# Side-chain swaps in a minibinder against a PAAR repeat protein

A loop methionine offered a hydrophobic foothold on the target, a PAAR repeat-containing protein from Burkholderiaceae. The site also included a pair of aspartates and a strand with backbone available for hydrogen bonding.

Target sequence: MKRFDIVKGDTTTAGGVVQRGDSGDLLNGREQAYENDPVMCPACGSVGVIKCDGPRHSMTGPDGRQAALSDDLCICKCEPHPKLIASQSTSYTEV

Starting minibinder, 70 residues: DEQEKLYELVDKYRNYFHIRLRTIKDEGIEFKAWPKSGDKPGRLVAEYIGKNYSELYEYLSEILERLVNQ

Modelled complex:
């Protein structure tokens, strides 16, 4: 099963947008997103944070946070919590 | 399997480095490492793409111990 890397600008199932990633880890020039990175969620009007969820190999970036993957959660006021959607299918982890 | 061997190898160095592994379609397995501590946290200290898990394992077996000893 492939889980795709999430980068700055990627969206959620509720139209949220990942606001930034880590400038020390670029994927084709775009910042890789990590756990606790902010997500603006227009559906509930709150700024959520990425929460890693589901099967993965433990991988940490420049500041020690886990890398965000497709279907990870946006912890905002929405219920159920929206899921992250990858904008690319070339970079992934096989789980 | 070869993926498991690679993850077991990198786990030995997690006290020294933050490590990312990711598959890049049609290129291979990308490895990146950042130091956990020291004067330059967050600076990339190693980057390599192996054609498969076995090639990356052989490469990392050579260089991880050298990076620790710098």
């Amino acid at each position: 099963m492939k889980r795709f890397d999430i980068v700055k600008g990627d969206t959620t199932t509720a139209g949220g947008v990942v606001q930034r990633g880590d400038s020390g880890d670029l994927l084709n020039g775009r910042e890789q997103a990590y756990e606790n990175d902010p997500v603006m969620c227009p559906a509930c009007g709150s700024v959520g944070v990425i929460k890693c969820d589901g099967p993965r190999h433990s991988m940490t970036g420049p500041d020690g946070r886990q890398a965000a993957l497709s279907d990870d959660l946006c912890i905002c006021k929405c219920e159920p919590h929206p899921k992250l959607i990858a904008s690319q299918s070339t970079s992934y982890t096989e789980v | 399997d070869e993926q498991e061997k690679l993850y077991e190898l990198v786990d030995k160095y997690r006290n020294y480095f933050h490590i990312r592994l990711r598959t890049i379609k049609d290129e291979g397995i990308e490895f990146k490492a950042w130091p956990k501590s020291g004067d330059k946290p967050g600076r990339l200290v190693a980057e390599y793409i192996g054609k498969n898990y076995s090639e990356l394992y052989e490469y990392l077996s050579e260089i991880l111990e050298r990076l620790v000893n710098q």

All structures and binding effects described here were computed, and only experiments could confirm them.

The binder's first strand made backbone hydrogen bonds to target Thr60, Thr90 and Tyr92, while binder Tyr7, Arg20 and Leu21 gathered around target Met59. Each design was made from the best one so far, called the current lead.

## Design 1: Q3T + I24Y

Gln3, in the binder's first helix, hydrogen-bonded to target His57 and the Glu94 backbone. Ile24, in its first strand, rested against target Ser91. The predicted change in binding for Q3T + I24Y was a large decrease.

Thr3 made no lasting contact, while Tyr24 touched target Leu27 and Ser91. Lost hydrogen bonds or crowding by the ring could have been responsible, but this pair did not separate them. The starting design remained the lead.

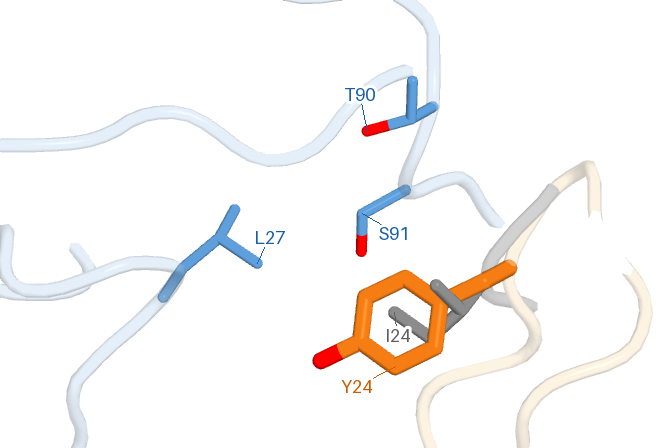
I24Y beside target Leu27, Thr90 and Ser91, with the old side chain gray, the new one orange and target residues blue. Throughout, dashed lines are the polar contacts of just the one model drawn; the text counts only contacts that most of the models share.

## Design 2: R20I

Arg20, in the binder's first strand, formed salt bridges with target Asp5 and Asp25, hydrogen-bonded to Gln32 and lay against Met59, Thr60 and Ala67. According to the model, R20I likely enhanced binding, and it became the current lead.

Ile20 kept only the packing against target Met59 and Thr60, while binder Arg22 gained contact with target Leu27 and a hydrogen bond to Gln32. A compact, strand-favoring side chain probably suited the methionine's surroundings and left the polar patch to a single arginine. Salt bridges do not always repay the cost of stripping water from their charges.

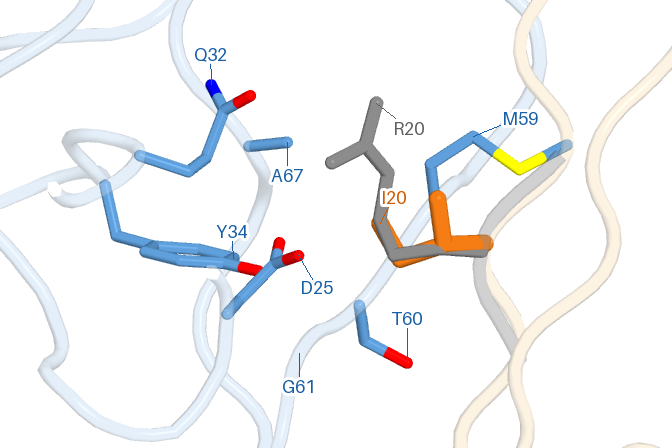
R20I among target Asp25, Gln32, Met59 and Thr60.

## Design 3: T23M

Thr23, on the same binder strand, paired its backbone with target Tyr92 and leaned against that residue. In terms of predicted binding, T23M was neither a gain nor a loss, and it was not kept.

Met23 reproduced both contacts, so its extra length apparently found nothing useful to reach.

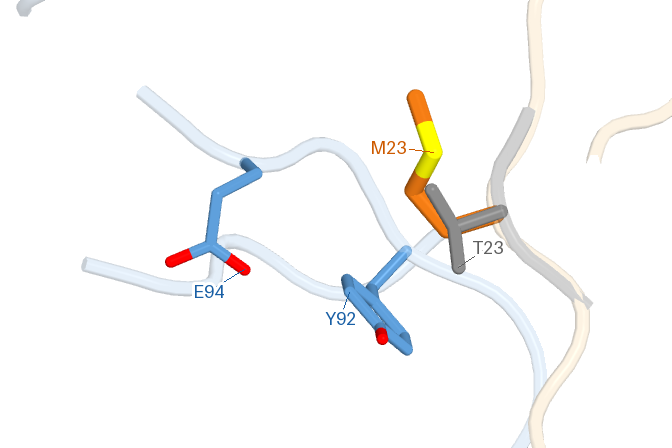
T23M near target Tyr92 and Glu94.

## Design 4: I20Y + T23Y

Tyrosines replaced binder Ile20, which touched target Met59 and Thr60, and binder Thr23, the partner of target Tyr92. The computed effect was a sharp fall in binding, and both swaps were discarded.

Tyr23 preserved the old contacts. Tyr20 hydrogen-bonded to target Asp5 and Gln32 and spread over Tyr34, Met59 and Ala67. However, binder Arg22 lost its salt bridges to target Asp5 and Asp25, and binder His18 lost its hydrogen bond to target Thr60. The ring at position 20 may have displaced better interactions, although neither swap was tested alone.

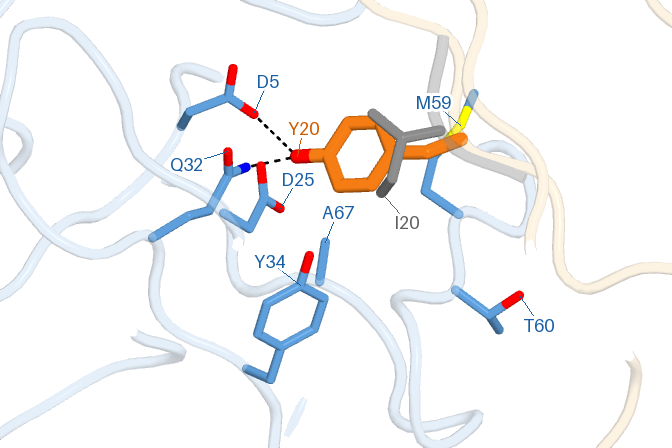
I20Y among target Asp5, Asp25, Gln32, Tyr34 and Met59.

## Design 5: H18N + T23V

His18, early in the binder's first strand, hydrogen-bonded to target Thr60 and touched Gly64, while binder Thr23 lay against target Tyr92. The model indicated that H18N + T23V likely strengthened binding, and both swaps joined R20I in the current lead.

Asn18 held the bond to target Thr60 but let go of Gly64. Val23 kept the backbone pairing and also touched target Glu94, which gained a hydrogen bond from binder Tyr53. Valine's nonpolar, branched shape plausibly suited this strand position, though either swap could have supplied the gain.

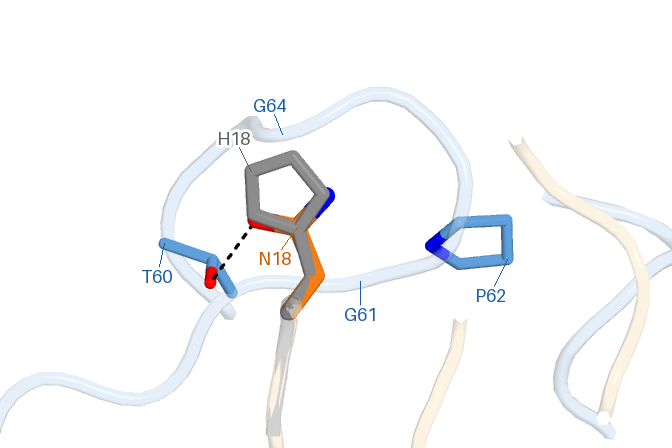
H18N beside target Thr60, Gly61, Pro62 and Gly64.

## Design 6: D39G

Asp39 sat in a binder loop without a persistent target partner. For predicted binding, D39G stood level with the current lead and was not adopted.

Gly39 made no stable contact either, which probably explained the indifference.

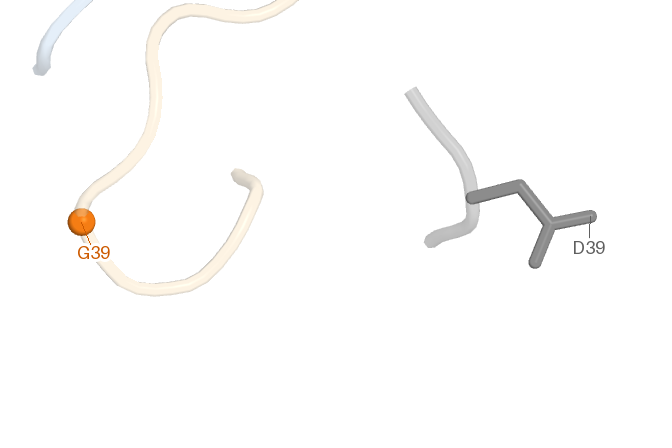
D39G, with the old binder overlaid on the new pose and no target residue near enough to draw.

## Design 7: N18Q + R22K

Binder Asn18 hydrogen-bonded to target Thr60. Along the same strand, Arg22 bridged target Asp5 and Asp25, hydrogen-bonded to Gln32 and touched Leu27. The predicted result of N18Q + R22K was a large loss of binding, so the lead stood.

Gln18 retained target Thr60 and added Gly61 and Gly64. Lys22 held target Asp5 and Gln32 but lost Asp25 and Leu27. Arginine's broad guanidinium group can span more partners than lysine's amine, making R22K the likelier cause, though it was not isolated.

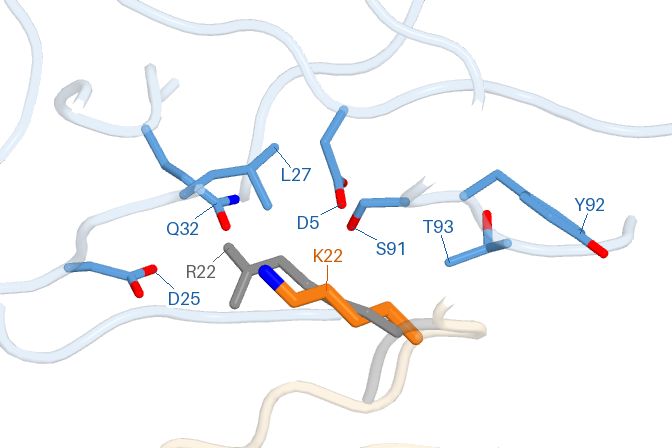
R22K among target Asp5, Asp25, Leu27 and Gln32.

## Design 8: I20V + D39G

Binder Ile20, lying against target Met59 and Thr60, was shortened alongside the loop swap D39G. By the model's account, the pair likely had no effect on binding, and neither was kept.

Val20 touched only target Met59, from which binder Tyr7 and Leu21 disengaged. Binder Asn18 gained a hydrogen bond to the target Gly61 backbone, and binder Pro41 met target Asp63. These shifts apparently mattered little overall.

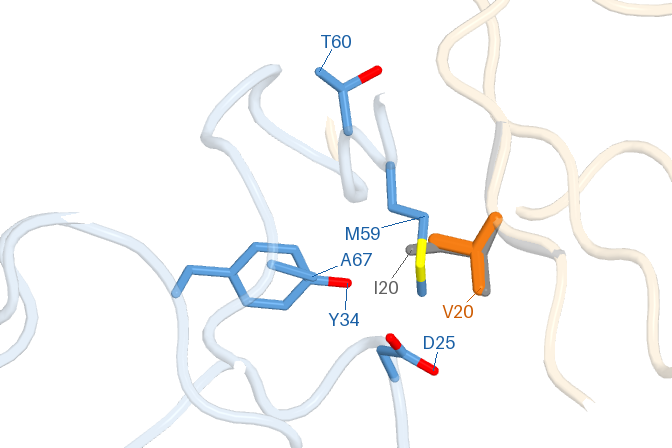
I20V near target Tyr34, Met59 and Thr60.

## Design 9: I20V + G50A

The same shortening beside target Met59 was combined with a swap at Gly50, in the binder's third strand, which had no regular target contact. In modelled binding, this was no step forward or back, and the lead stayed.

Ala50 found no partner. Val20 again touched target Met59 while binder Tyr7 and Leu21 lost it, and the contacts did not explain why this cost so little.

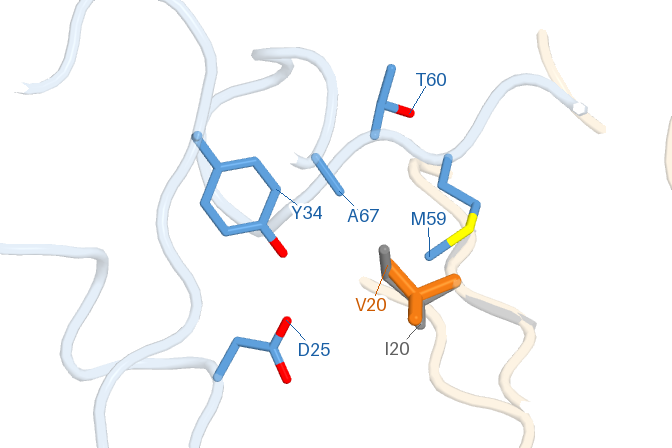
I20V with target Met59, Thr60 and Ala67.

## Design 10: Q3M

Methionine replaced binder Gln3, the hydrogen-bond partner of target His57 and Glu94. The computed change in binding was negligible, and the lead kept glutamine.

Met3 traded both bonds for packing against target Glu94, and binder Asn18 bonded to the target Gly61 backbone. The glutamine's bonds may have been worth little, as is common where water competes.

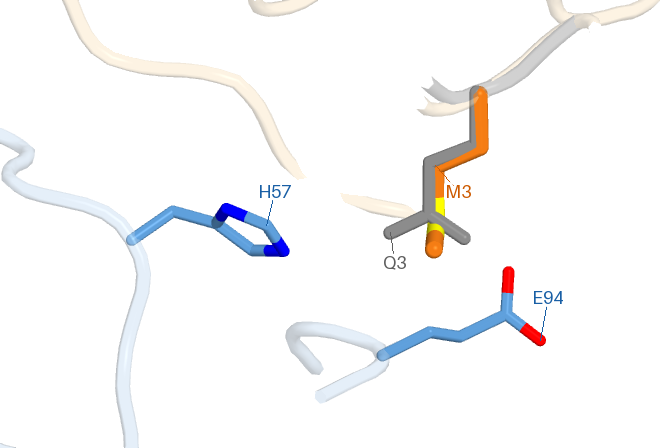
Q3M beside target His57 and Glu94.

## Design 11: Q3M + K25E

Q3M was joined by a charge reversal at Lys25, a binder loop residue that touched target Thr90 and paired with its backbone. The model suggested that binding was likely unaffected, so the lead remained.

Met3 again met target Glu94, and Glu25 preserved both contacts with target Thr90. Position 25 seemed to depend more on backbone than on charge.

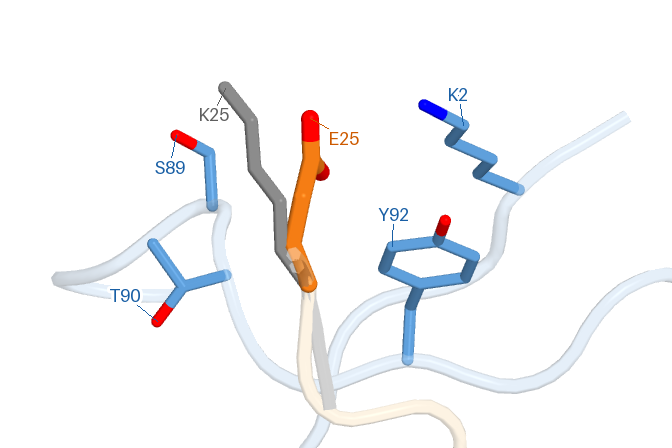
K25E near target Lys2, Ser89, Thr90 and Tyr92.

## Design 12: Q3S + K25R

Serine replaced binder Gln3 beside target His57 and Glu94, and arginine replaced binder Lys25 beside target Thr90. In expected binding, the pair roughly matched the current lead without replacing it.

Arg25 added hydrogen bonds to target Ser89. Ser3 had no lasting partner, and binder Val23 and Tyr53 lost target Glu94, so gains and losses may have cancelled. Tolerance of serine here also cast suspicion on I24Y in design 1.

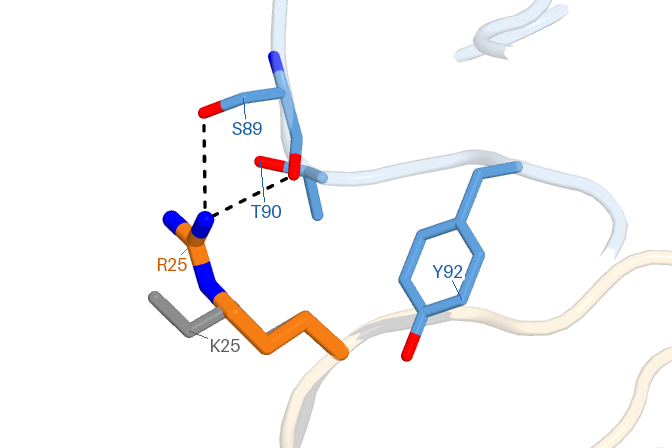
K25R beside target Ser89, Thr90 and Tyr92.

## Design 13: I20V + K25E

These swaps altered binder Ile20, against target Met59 and Thr60, and binder Lys25, against target Thr90. The predicted change in binding was essentially none, and neither was carried forward.

Glu25 maintained the loop's contacts, while packing around target Met59 thinned as before. Charge at position 25 again appeared unimportant.

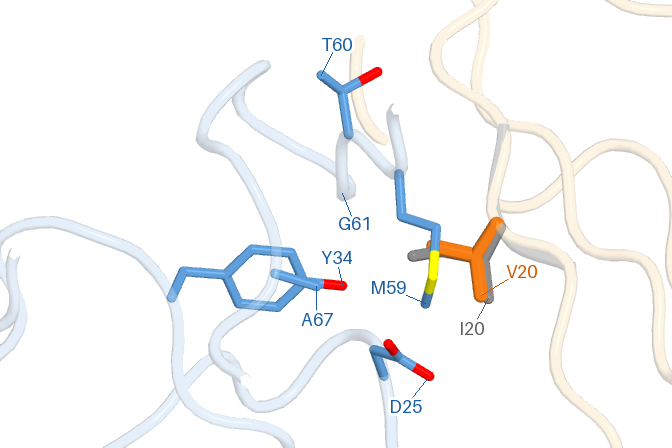
I20V near target Met59, Thr60 and Gly61.

## Design 14: I20V

Here the only swap trimmed binder Ile20 where it met target Met59 and Thr60. Judging from the model, I20V likely left binding unchanged, and isoleucine stayed.

Val20 lost target Thr60, binder Tyr7 and Leu21 lost target Met59, and binder Asn18 bonded to the target Gly61 backbone. With no second swap to compensate, valine itself appeared adequate, probably because it shares isoleucine's branched, nonpolar character.

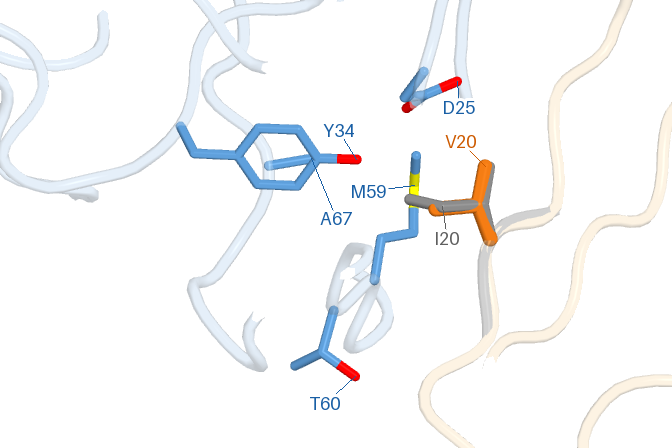
I20V among target Asp25, Tyr34, Met59 and Thr60.

## Design 15: Q3K

Lysine brought a positive charge to where binder Gln3 bonded to target His57 and Glu94. As to predicted binding, Q3K was neither better nor worse than the current lead and was set aside.

Lys3 kept only the hydrogen bond to the target Glu94 backbone. No salt bridge appeared, so the charge presumably added little.

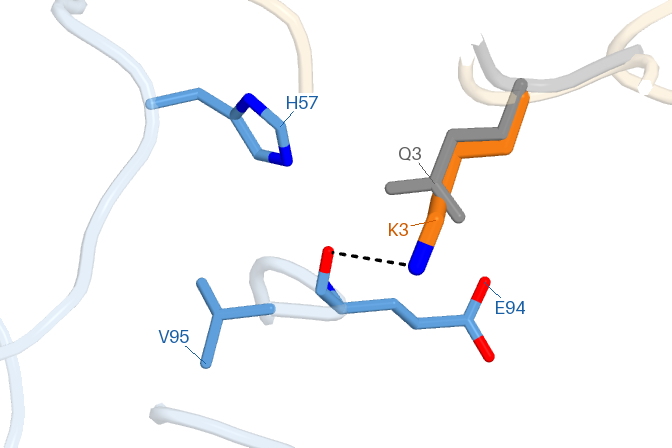
Q3K near target His57, Glu94 and Val95.

## Design 16: Q3M + Y7H

Both swaps fell in the binder's first helix, where Gln3 bonded to target His57 and Glu94, and Tyr7 covered target His57 and Met59. The calculated binding showed no clear change, leaving the lead in place.

Met3 rested on target Glu94, and His7 reached only target His57. This helix's contact with the target methionine seemed dispensable.

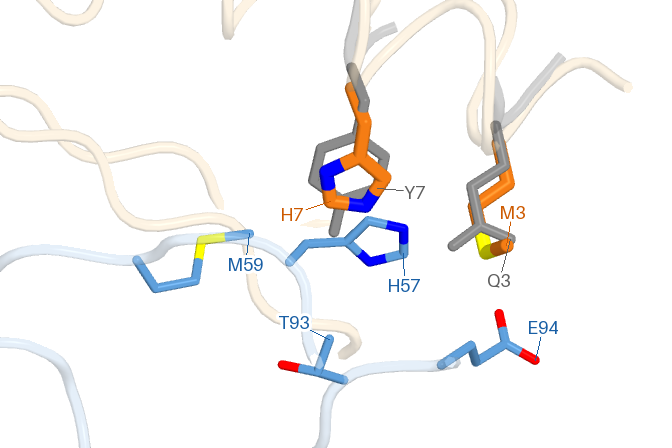
Q3M and Y7H beside target His57, Met59, Thr93 and Glu94.

## The final design: H18N + R20I + T23V

Design 5 was the best overall. It was predicted to bind far better than the start, and its interface was modelled with confidence.

Final sequence: DEQEKLYELVDKYRNYFNIILRVIKDEGIEFKAWPKSGDKPGRLVAEYIGKNYSELYEYLSEILERLVNQ

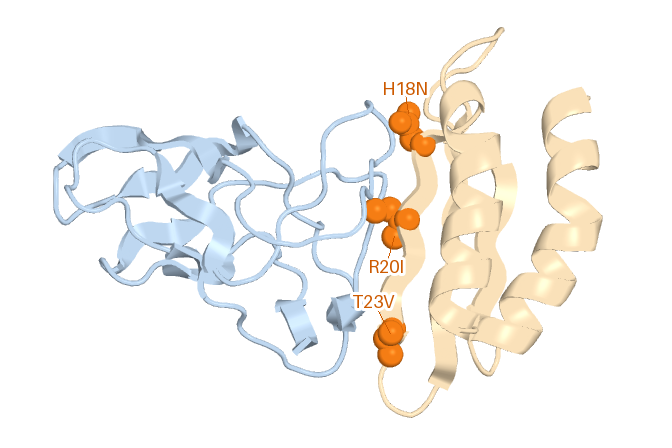
The final complex, with the target pale blue, the binder pale orange and the side chains changed by H18N, R20I and T23V as orange spheres.

## What this target wants from a binder

The predictions favored a binder strand and adjoining loop whose backbone, at positions 19, 23 and 25, paired with target Thr60, Tyr92 and Thr90. Along it, they preferred a compact hydrophobic residue at 20, isoleucine or valine, against target Met59, and arginine at 22 to span target Asp5, Asp25 and Gln32. Binder Asn18 and Val23 helped as a pair, one hydrogen-bonding to target Thr60 and the other packing against Tyr92 and Glu94. Binder Arg14, Leu21, Lys32, Trp34 and Tyr53 also made contacts but were never varied.

Binder positions 7, 25, 39 and 50 tolerated the swaps tried without benefit, as did position 3 in most designs. The predictions argued against tyrosine at 20 or 24 and lysine at 22, although each was seen only alongside a second swap. Above all, they disfavored designs that added contacts while loosening the hold of binder Arg22 on the target's two aspartates.